# Editing a minibinder against a CheX-like domain protein

The target is a chemotaxis phosphatase CheX-like domain-containing protein from Eubacteriales.

Target sequence: MKPAIDVNYINPFLMSTMSIFESMVQTKLGVGKPAAGELKFENSMFIIQVGITGQMKGQVLLVIPQENAKKIASSMMCGMQVEELDEISRSALGELGNMIMGNTATLFSNQGIIIDITPPLSMSGNKLILQADIQSIRVPMLLEGEEFFSIYICVSKN

Starting binder sequence: GRRRIKLSFDPDDLTSEEASALRLIAVVYDRALKKVGEEEVERIMEEFVEKVRRLLGLSDDELEIYVNVGGNRLEVRFRGERYVIEVIEE

Co-folded model of the target and the binder:
Amino acid sequence: MKPAIDVNYINPFLMSTMSIFESMVQTKLGVGKPAAGELKFENSMFIIQVGITGQMKGQVLLVIPQENAKKIASSMMCGMQVEELDEISRSALGELGNMIMGNTATLFSNQGIIIDITPPLSMSGNKLILQADIQSIRVPMLLEGEEFFSIYICVSKN
Amino acid sequence: GRRRIKLSFDPDDLTSEEASALRLIAVVYDRALKKVGEEEVERIMEEFVEKVRRLLGLSDDELEIYVNVGGNRLEVRFRGERYVIEVIEE
């Protein structure tokens, strides 16, 4: 049986994502309804994975449709065109993930919860299936009311 | 020929967020050198650095850049420390 969603423990991830997207991507995100999520993706995705250790363990995934990942990378790079997710674009998206998780670690530290993050990894493909030992919570992130990408929070207390 | 970015710093001197910002400055510089004319590189980099200032709550003099126009080197001064970003063709 999958545990119920505790929104309070996911809020630092959401607040950090919204803050970093506003600063670095000039994009004001809304937050969709959290739900239990499966790490099985039917469409062509770009995924940024960041691991978590310390008082919490697991991983967080930013799961982004490839065309939206190109738009994000372009916005981060001051509107320079991104036709393909090349090494430069993937590096930019990886640093975005690292900034989000670094800010998340700071927010948790302010609550007395100490975590460390791993360097980001990226992957892309069609019909990806990922394995996790921890139940995933999926949170859609919205641009003007429409899902732009999703965050998968796969963490638990250590 | 591959292009690569030459940048080094002591990770203990920077927060995770600051280190990512510095690395991202380098990534944007590499892209700008490839995609825009020499005259626009400085404008693009100053535009991007302003995003970083807002992110980190920095004044203008806490984060400064010096672009070598027509070259491949960018100097970043962050709170008095100097970092050099060089894009290398191999």
């Amino acid at each position: 049986m999958k545990p119920a969603i505790d929104v309070n423990y996911i809020n630092p991830f959401l607040m950090s994502t919204m803050s970093i997207f506003e600063s670095m991507v000039q994009t004001k995100l809304g937050v969709g309804k959290p739900a239990a999520g499966e790490l099985k993706f039917e469409n062509s995705m770009f995924i940024i994975q960041v691991g978590i250790t310390g008082q919490m363990k697991g991983q967080v995934l930013l799961v982004i449709p490839q065309e939206n990942a190109k738009k994000i990378a372009s916005s981060m790079m001051c509107g320079m065109q991104v036709e393909e997710l090349d090494e430069i674009s993937r590096s930019a998206l990886g640093e975005l993930g690292n900034m989000i998780m670094g800010n998340t670690a700071t927010l948790f530290s302010n609550q007395g919860i100490i975590i460390d993050i791993t360097p980001p990894l990226s992957m892309s493909g069609n019909k990806l299936i990922l394995q996790a030992d921890i139940q995933s919570i999926r949170v859609p992130m919205l641009l003007e009311g429409e899902e732009f990408f999703s965050i998968y929070i796969c963490v638990s207390k250590n | 020929g591959r292009r690569r970015i030459k940048l080094s710093f002591d990770p203990d001197d920077l927060t995770s967020e600051e280190a990512s910002a510095l690395r991202l400055i380098a990534v944007v510089y590499d892209r700008a050198l490839k995609k825009v004319g020499e005259e626009e590189v400085e404008r693009i980099m100053e535009e991007f650095v302003e995003k970083v200032r807002r992110l980190l709550g920095l004044s203008d003099d806490e984060l400064e850049i010096y672009v070598n126009v027509g070259g491949n080197r960018l100097e970043v001064r962050f709170r008095g420390e100097r970092y050099v970003i060089e894009v290398i063709e191999e």

All structures and binding effects described here are predicted by computation rather than measured.

## L to A at position 55

The first mutant changes L to A at position 55, in the binder's second helix, where leucine lies against the target's S23, M24 and M99. The edit leaves a stronger predicted binder and is carried forward.

Alanine retains only M24, but the binder's F48, K51 and V52 gain contacts with the target's M76, C78 and M24, respectively, while its S20 and V28 lose some. A smaller side chain may let the second helix settle more snugly.

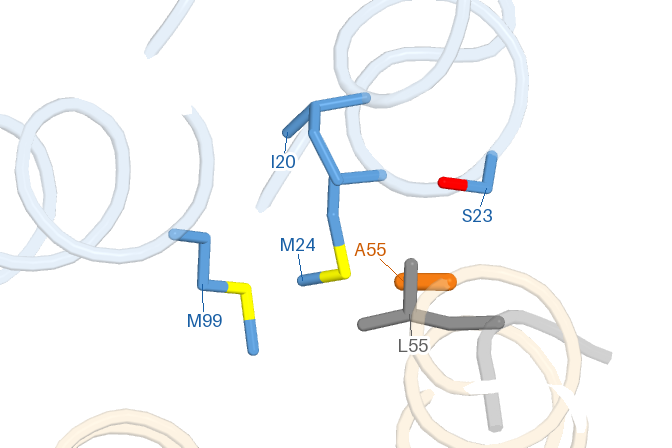
L to A at position 55 beside the target's I20, S23, M24 and M99, with the old side chain gray, the new one orange and target residues blue. Throughout, dashed lines are the polar contacts of just the one model drawn; the description keeps to bonds found in a majority of the models.

## R to A at position 31

In the first helix, R31 contacts the target's M77, M80 and I88, forms a salt bridge with D86 and hydrogen-bonds to S89. The mutant with alanine here is predicted to bind more strongly than the running best, and replaces it.

A31 keeps just M80, and the binder's K35 finds a hydrogen bond to the backbone of the target's Q81. Confining a long, charged side chain among greasy residues may cost more than its polar bonds repay.

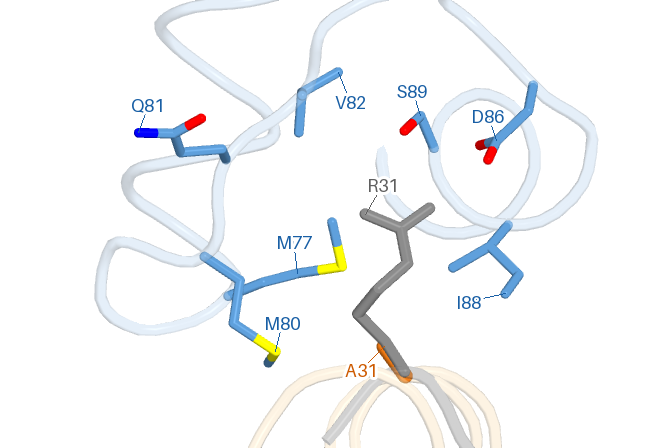
R to A at position 31, with the target's M77, M80, D86, I88 and S89.

## R to V at position 54

R54, in the second helix, only grazes the target's S23. With valine introduced, predicted affinity holds about steady, and the edit is not kept. Valine sits more fully against S23, but covering this small polar residue apparently offers little.

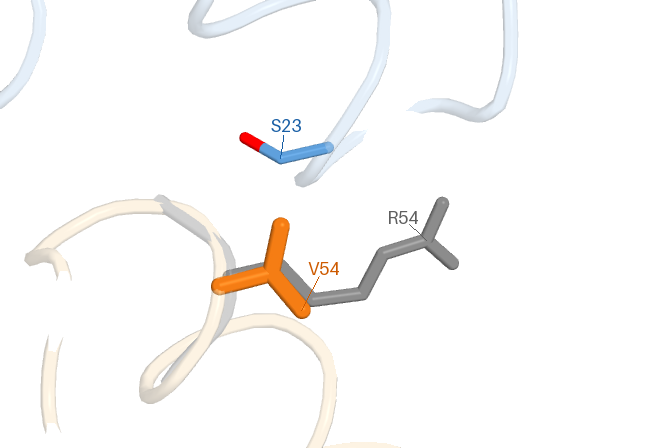
R to V at position 54, with the target's S23.

## A to G at position 55

The binder's A55 rests on the target's M24. Replacing it with glycine gives a predicted loss of affinity, so alanine stays.

Glycine merely brushes the target's I20 and S23, and the binder's K51 loses its hydrogen bond to the M24 backbone. The methyl group probably supplies useful packing, and glycine also tends to destabilize helices.

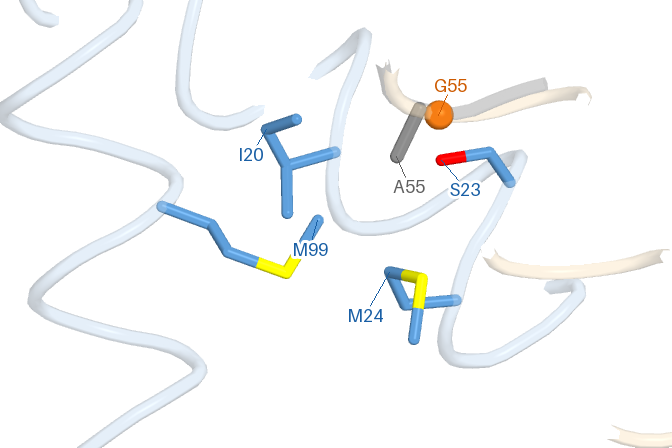
A to G at position 55, with the target's I20, S23, M24 and M99.

## F to R at position 48

This mutant puts arginine in place of the second helix's F48, whose ring meets the target's M24, M76 and C78. The modelled hold on the target is looser, and phenylalanine is retained.

Arginine keeps M24 and hydrogen-bonds to the M76 backbone, but the binder's K51 loses its contacts with M24. New contacts from the first helix do not compensate. This sulfur-rich, nonpolar patch likely suits an aromatic ring better than a charge.

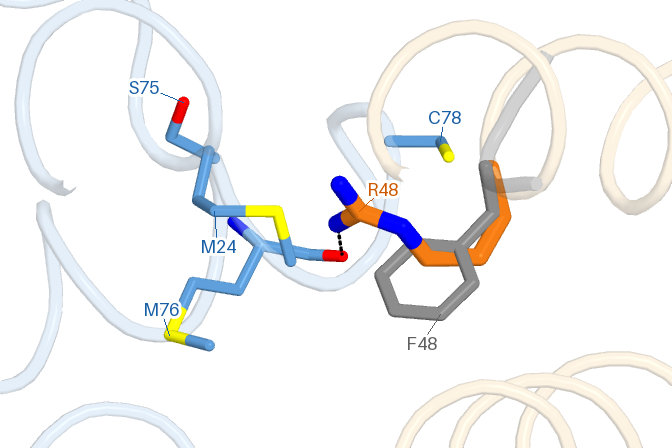
F to R at position 48, with the target's M24, M76 and C78.

## R to N at position 54

Here the binder's R54, at the fringe of the target's S23, becomes asparagine. This leaves an about equally good binder in the prediction, and the running best stands. Asparagine is just as marginal to the interface, suggesting that the positive charge contributes little.

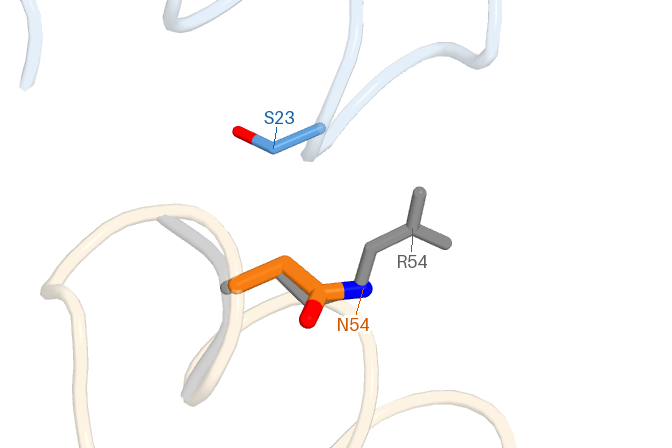
R to N at position 54, with the target's S23.

## S to D at position 20

The first helix's S20 hydrogen-bonds to both the side chain and the backbone of the target's E95. The aspartate mutant is expected to bind less strongly than the running best and is set aside.

D20 contacts and hydrogen-bonds to the target's N98, but it also places a negative charge near E95. Repulsion between the carboxylates plausibly outweighs the new bond.

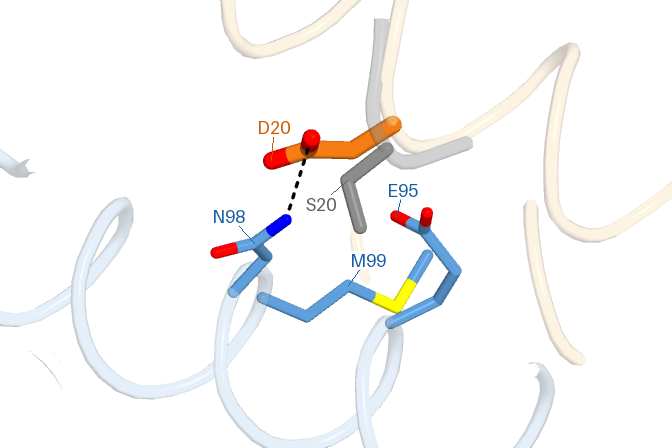
S to D at position 20, with the target's E95, N98 and M99.

## L to V at position 24

The binder's L24, in the first helix, reaches the target's M76, A92 and E95. With valine in its place, computed affinity rises, and this mutant becomes the running best.

V24 touches only E95, and the binder's S20 loses a hydrogen bond to that residue. These losses do not explain the improvement, although leucine may have been a crowded fit.

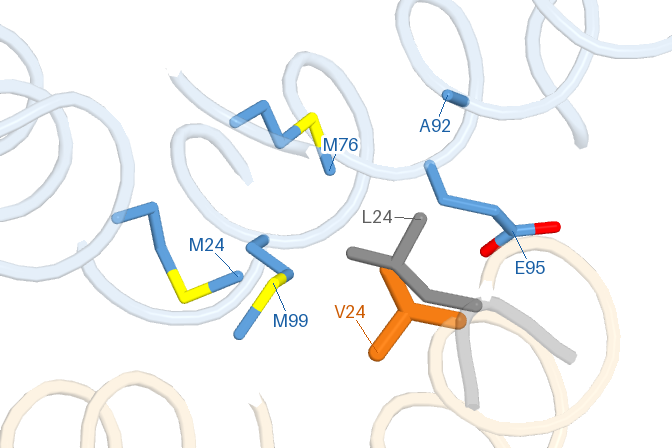
L to V at position 24, with the target's M76, A92 and E95.

## K to Q at position 34

K34, in the first helix, skims the target's D86 and I88. Changing it to glutamine yields roughly the same predicted affinity, and the edit is not adopted.

Glutamine remains in faint contact with I88, while the binder's R23 forms a salt bridge with the target's E95. Lysine seems to draw little benefit from the nearby D86.

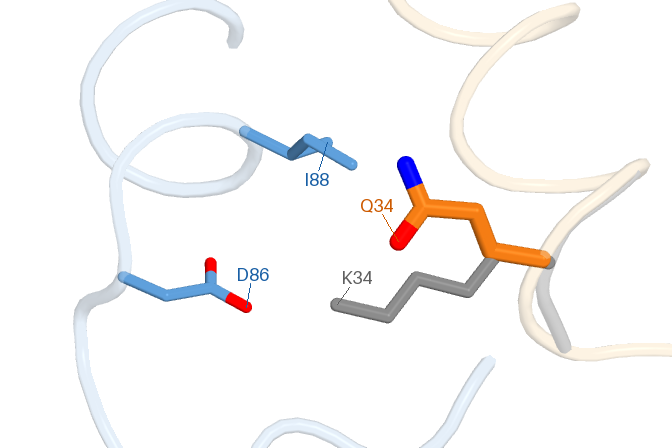
K to Q at position 34, with the target's D86 and I88.

## V to F at position 36

The next edit exchanges V36, a binder loop residue just within reach of the target's M80, for phenylalanine. The predicted hold weakens, so valine remains.

The ring lies against M80, and the binder's K34 gains contact with the target's I88. The contacts offer no clear reason for the decline; the loop may accommodate a bulky ring poorly.

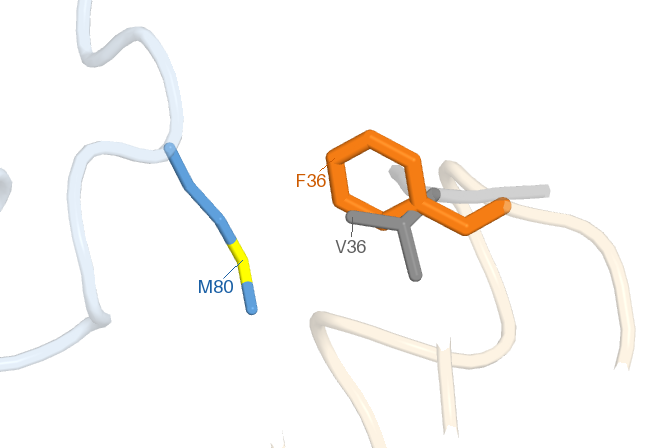
V to F at position 36, with the target's M80.

## V to I at position 27

In the first helix, V27 sits against the target's S91 and A92. Isoleucine leaves the binder about as strong in the model and is not carried forward.

It meets the same residues, and the salt bridge from the binder's R23 to the target's E95 appears again. The extra carbon evidently finds little new surface.

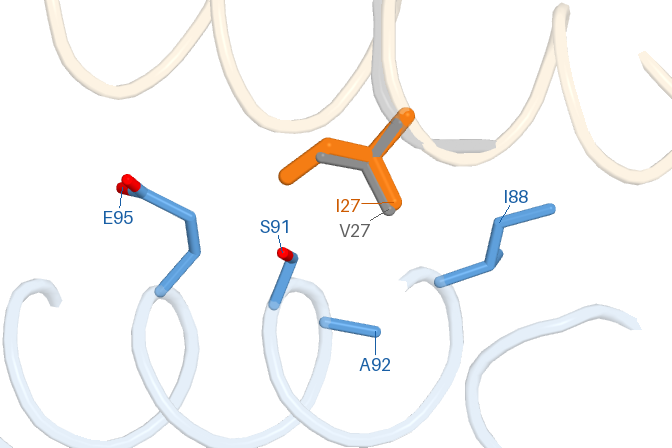
V to I at position 27, with the target's I88, S91, A92 and E95.

## E to K at position 47

E47, in the second helix, lies alongside the target's C78. The lysine mutant is predicted to bind about as strongly as the running best, which is unchanged.

Lysine preserves the C78 contact. Tolerance of a charge reversal suggests that this contact depends on the aliphatic stem that both side chains share.

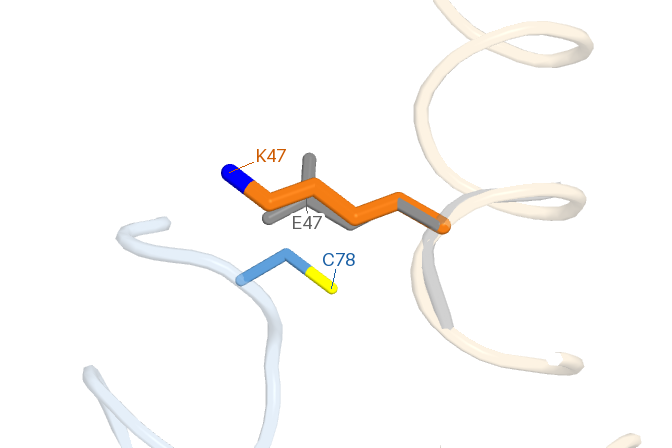
E to K at position 47, with the target's C78.

## R to L at position 54

In the running best, the binder's R54 lightly touches the target's S23 and Q26. With leucine introduced, expected affinity stays about level, and arginine is kept.

Leucine only skirts S23. Since valine and asparagine are also neutral here, the position appears too peripheral for its chemistry to matter much.

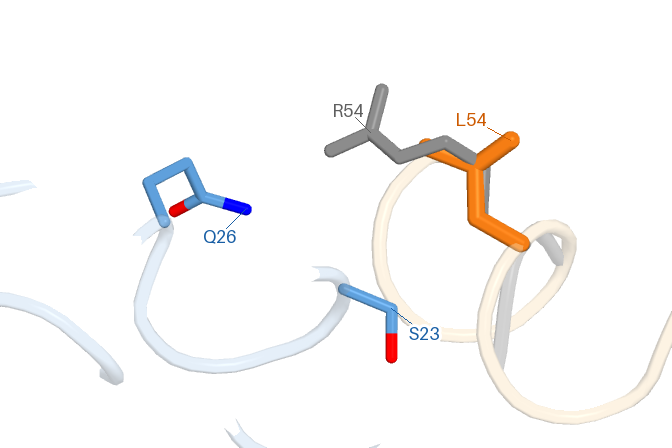
R to L at position 54, with the target's S23 and Q26.

## V to I at position 28

The first helix's V28 makes glancing contact with the target's M77 and M80. The change to isoleucine brings no clear predicted gain or loss and is not retained.

I28 reaches M77 more fully. There seems to be room for the added carbon, but little reward for filling it.

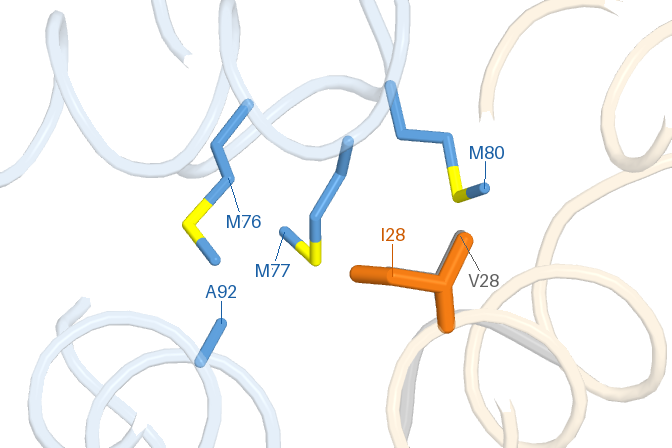
V to I at position 28, with the target's M76, M77, M80 and A92.

## A to V at position 32

This mutant substitutes valine for A32, a first-helix residue at the edge of the target's M80. Its computed hold on the target is far looser, and alanine stays.

Valine engages M80, but the binder's A31 loses that methionine, and its K51 loses the hydrogen bond to the target's M24 backbone. A branched side chain, less suited to a helix, may wedge the surfaces apart and disturb even distant contacts.

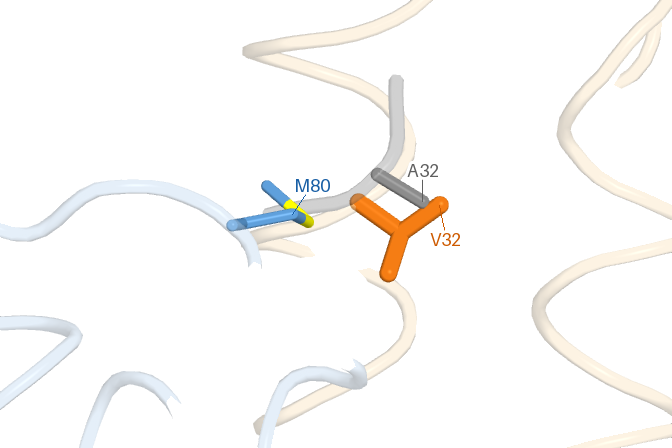
A to V at position 32, with the target's M80.

## A to Y at position 55

The binder's A55, whose methyl group meets the target's M24, now becomes tyrosine. The edit leaves a weaker predicted binder and is dropped.

Tyrosine spreads across the target's I20, M24 and M99, and contacts appear elsewhere, yet the binder's V52 loses M24. Leucine, glycine and tyrosine all fare worse than alanine, suggesting that a methyl group provides packing without holding the helix away.

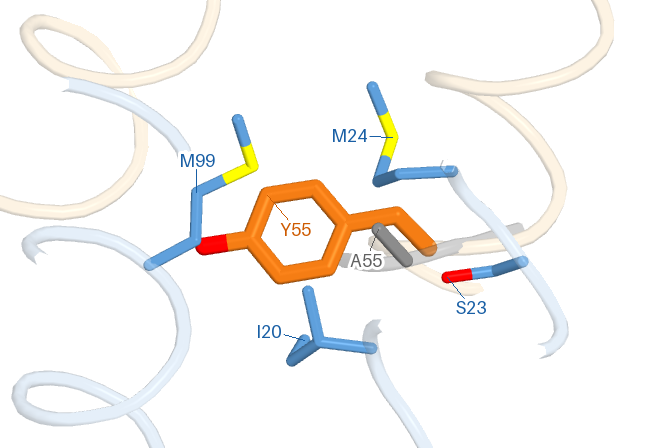
A to Y at position 55, with the target's I20, S23, M24 and M99.

## S to A at position 20

The binder's S20 now has only faint contact with the target's E95, N98 and M99. The alanine mutant is predicted to bind more strongly than the running best, and the edit is kept.

A20 nestles against N98 and M99, and the binder's E17 gains contacts with the target's M99, G102 and N103. Unlike aspartate, alanine brings no charge near E95, and it probably improves on serine by favoring the helix and shedding an underused hydroxyl.

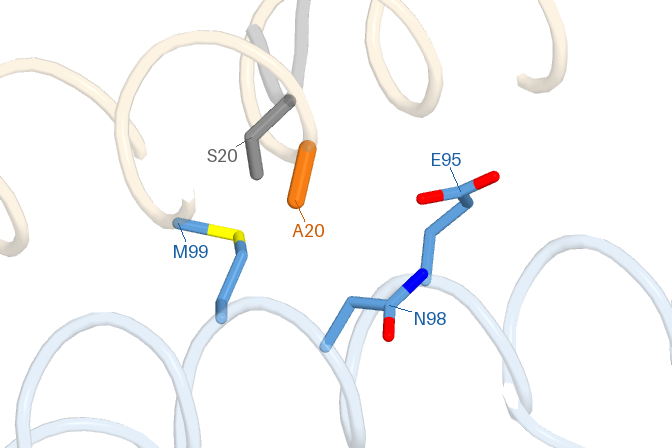
S to A at position 20, with the target's E95, N98 and M99.

## The combined edits

The best design carries L to A at position 55, R to A at position 31, L to V at position 24 and S to A at position 20. It is predicted to bind far more strongly than the starting design, with a confidently modelled interface.

Final binder sequence: GRRRIKLSFDPDDLTSEEAAALRVIAVVYDAALKKVGEEEVERIMEEFVEKVRRALGLSDDELEIYVNVGGNRLEVRFRGERYVIEVIEE

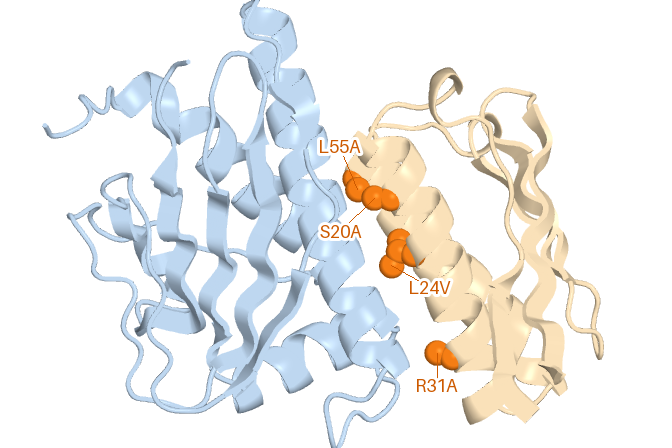
The final complex, with the target pale blue, the binder pale orange and side chains that differ from the start as orange spheres.

## What the target wants from a binder

The predictions favor two helices fitted closely to a methionine-rich surface. On the binder's second helix, F48 covers the target's M24, M76 and C78, while V52 and A55 also meet M24, and K51 hydrogen-bonds to the target's Q26 and S75 backbone. Position 48 prefers the aromatic ring to arginine, and position 55 prefers alanine to both smaller and larger alternatives.

On the first helix, compact nonpolar side chains are favored: A20 against the target's N98 and M99, V24 against E95, valine or isoleucine at position 27 against S91 and A92, and A31 against M80. The binder's E17 extends the interface to the target's G102 and N103. The salt bridge from its R23 to the target's E95 is present, but also appears in mutants with no predicted gain. Binder positions 28, 34, 47 and 54 tolerate the substitutions tried.

The predictions argue against a negative charge at position 20, a positive charge at 48, glycine or a large residue at 55, and added bulk near the target's M80 at position 36 or, above all, 32. Every retained edit shrinks a side chain, suggesting that close fit matters more here than additional contacts from larger residues.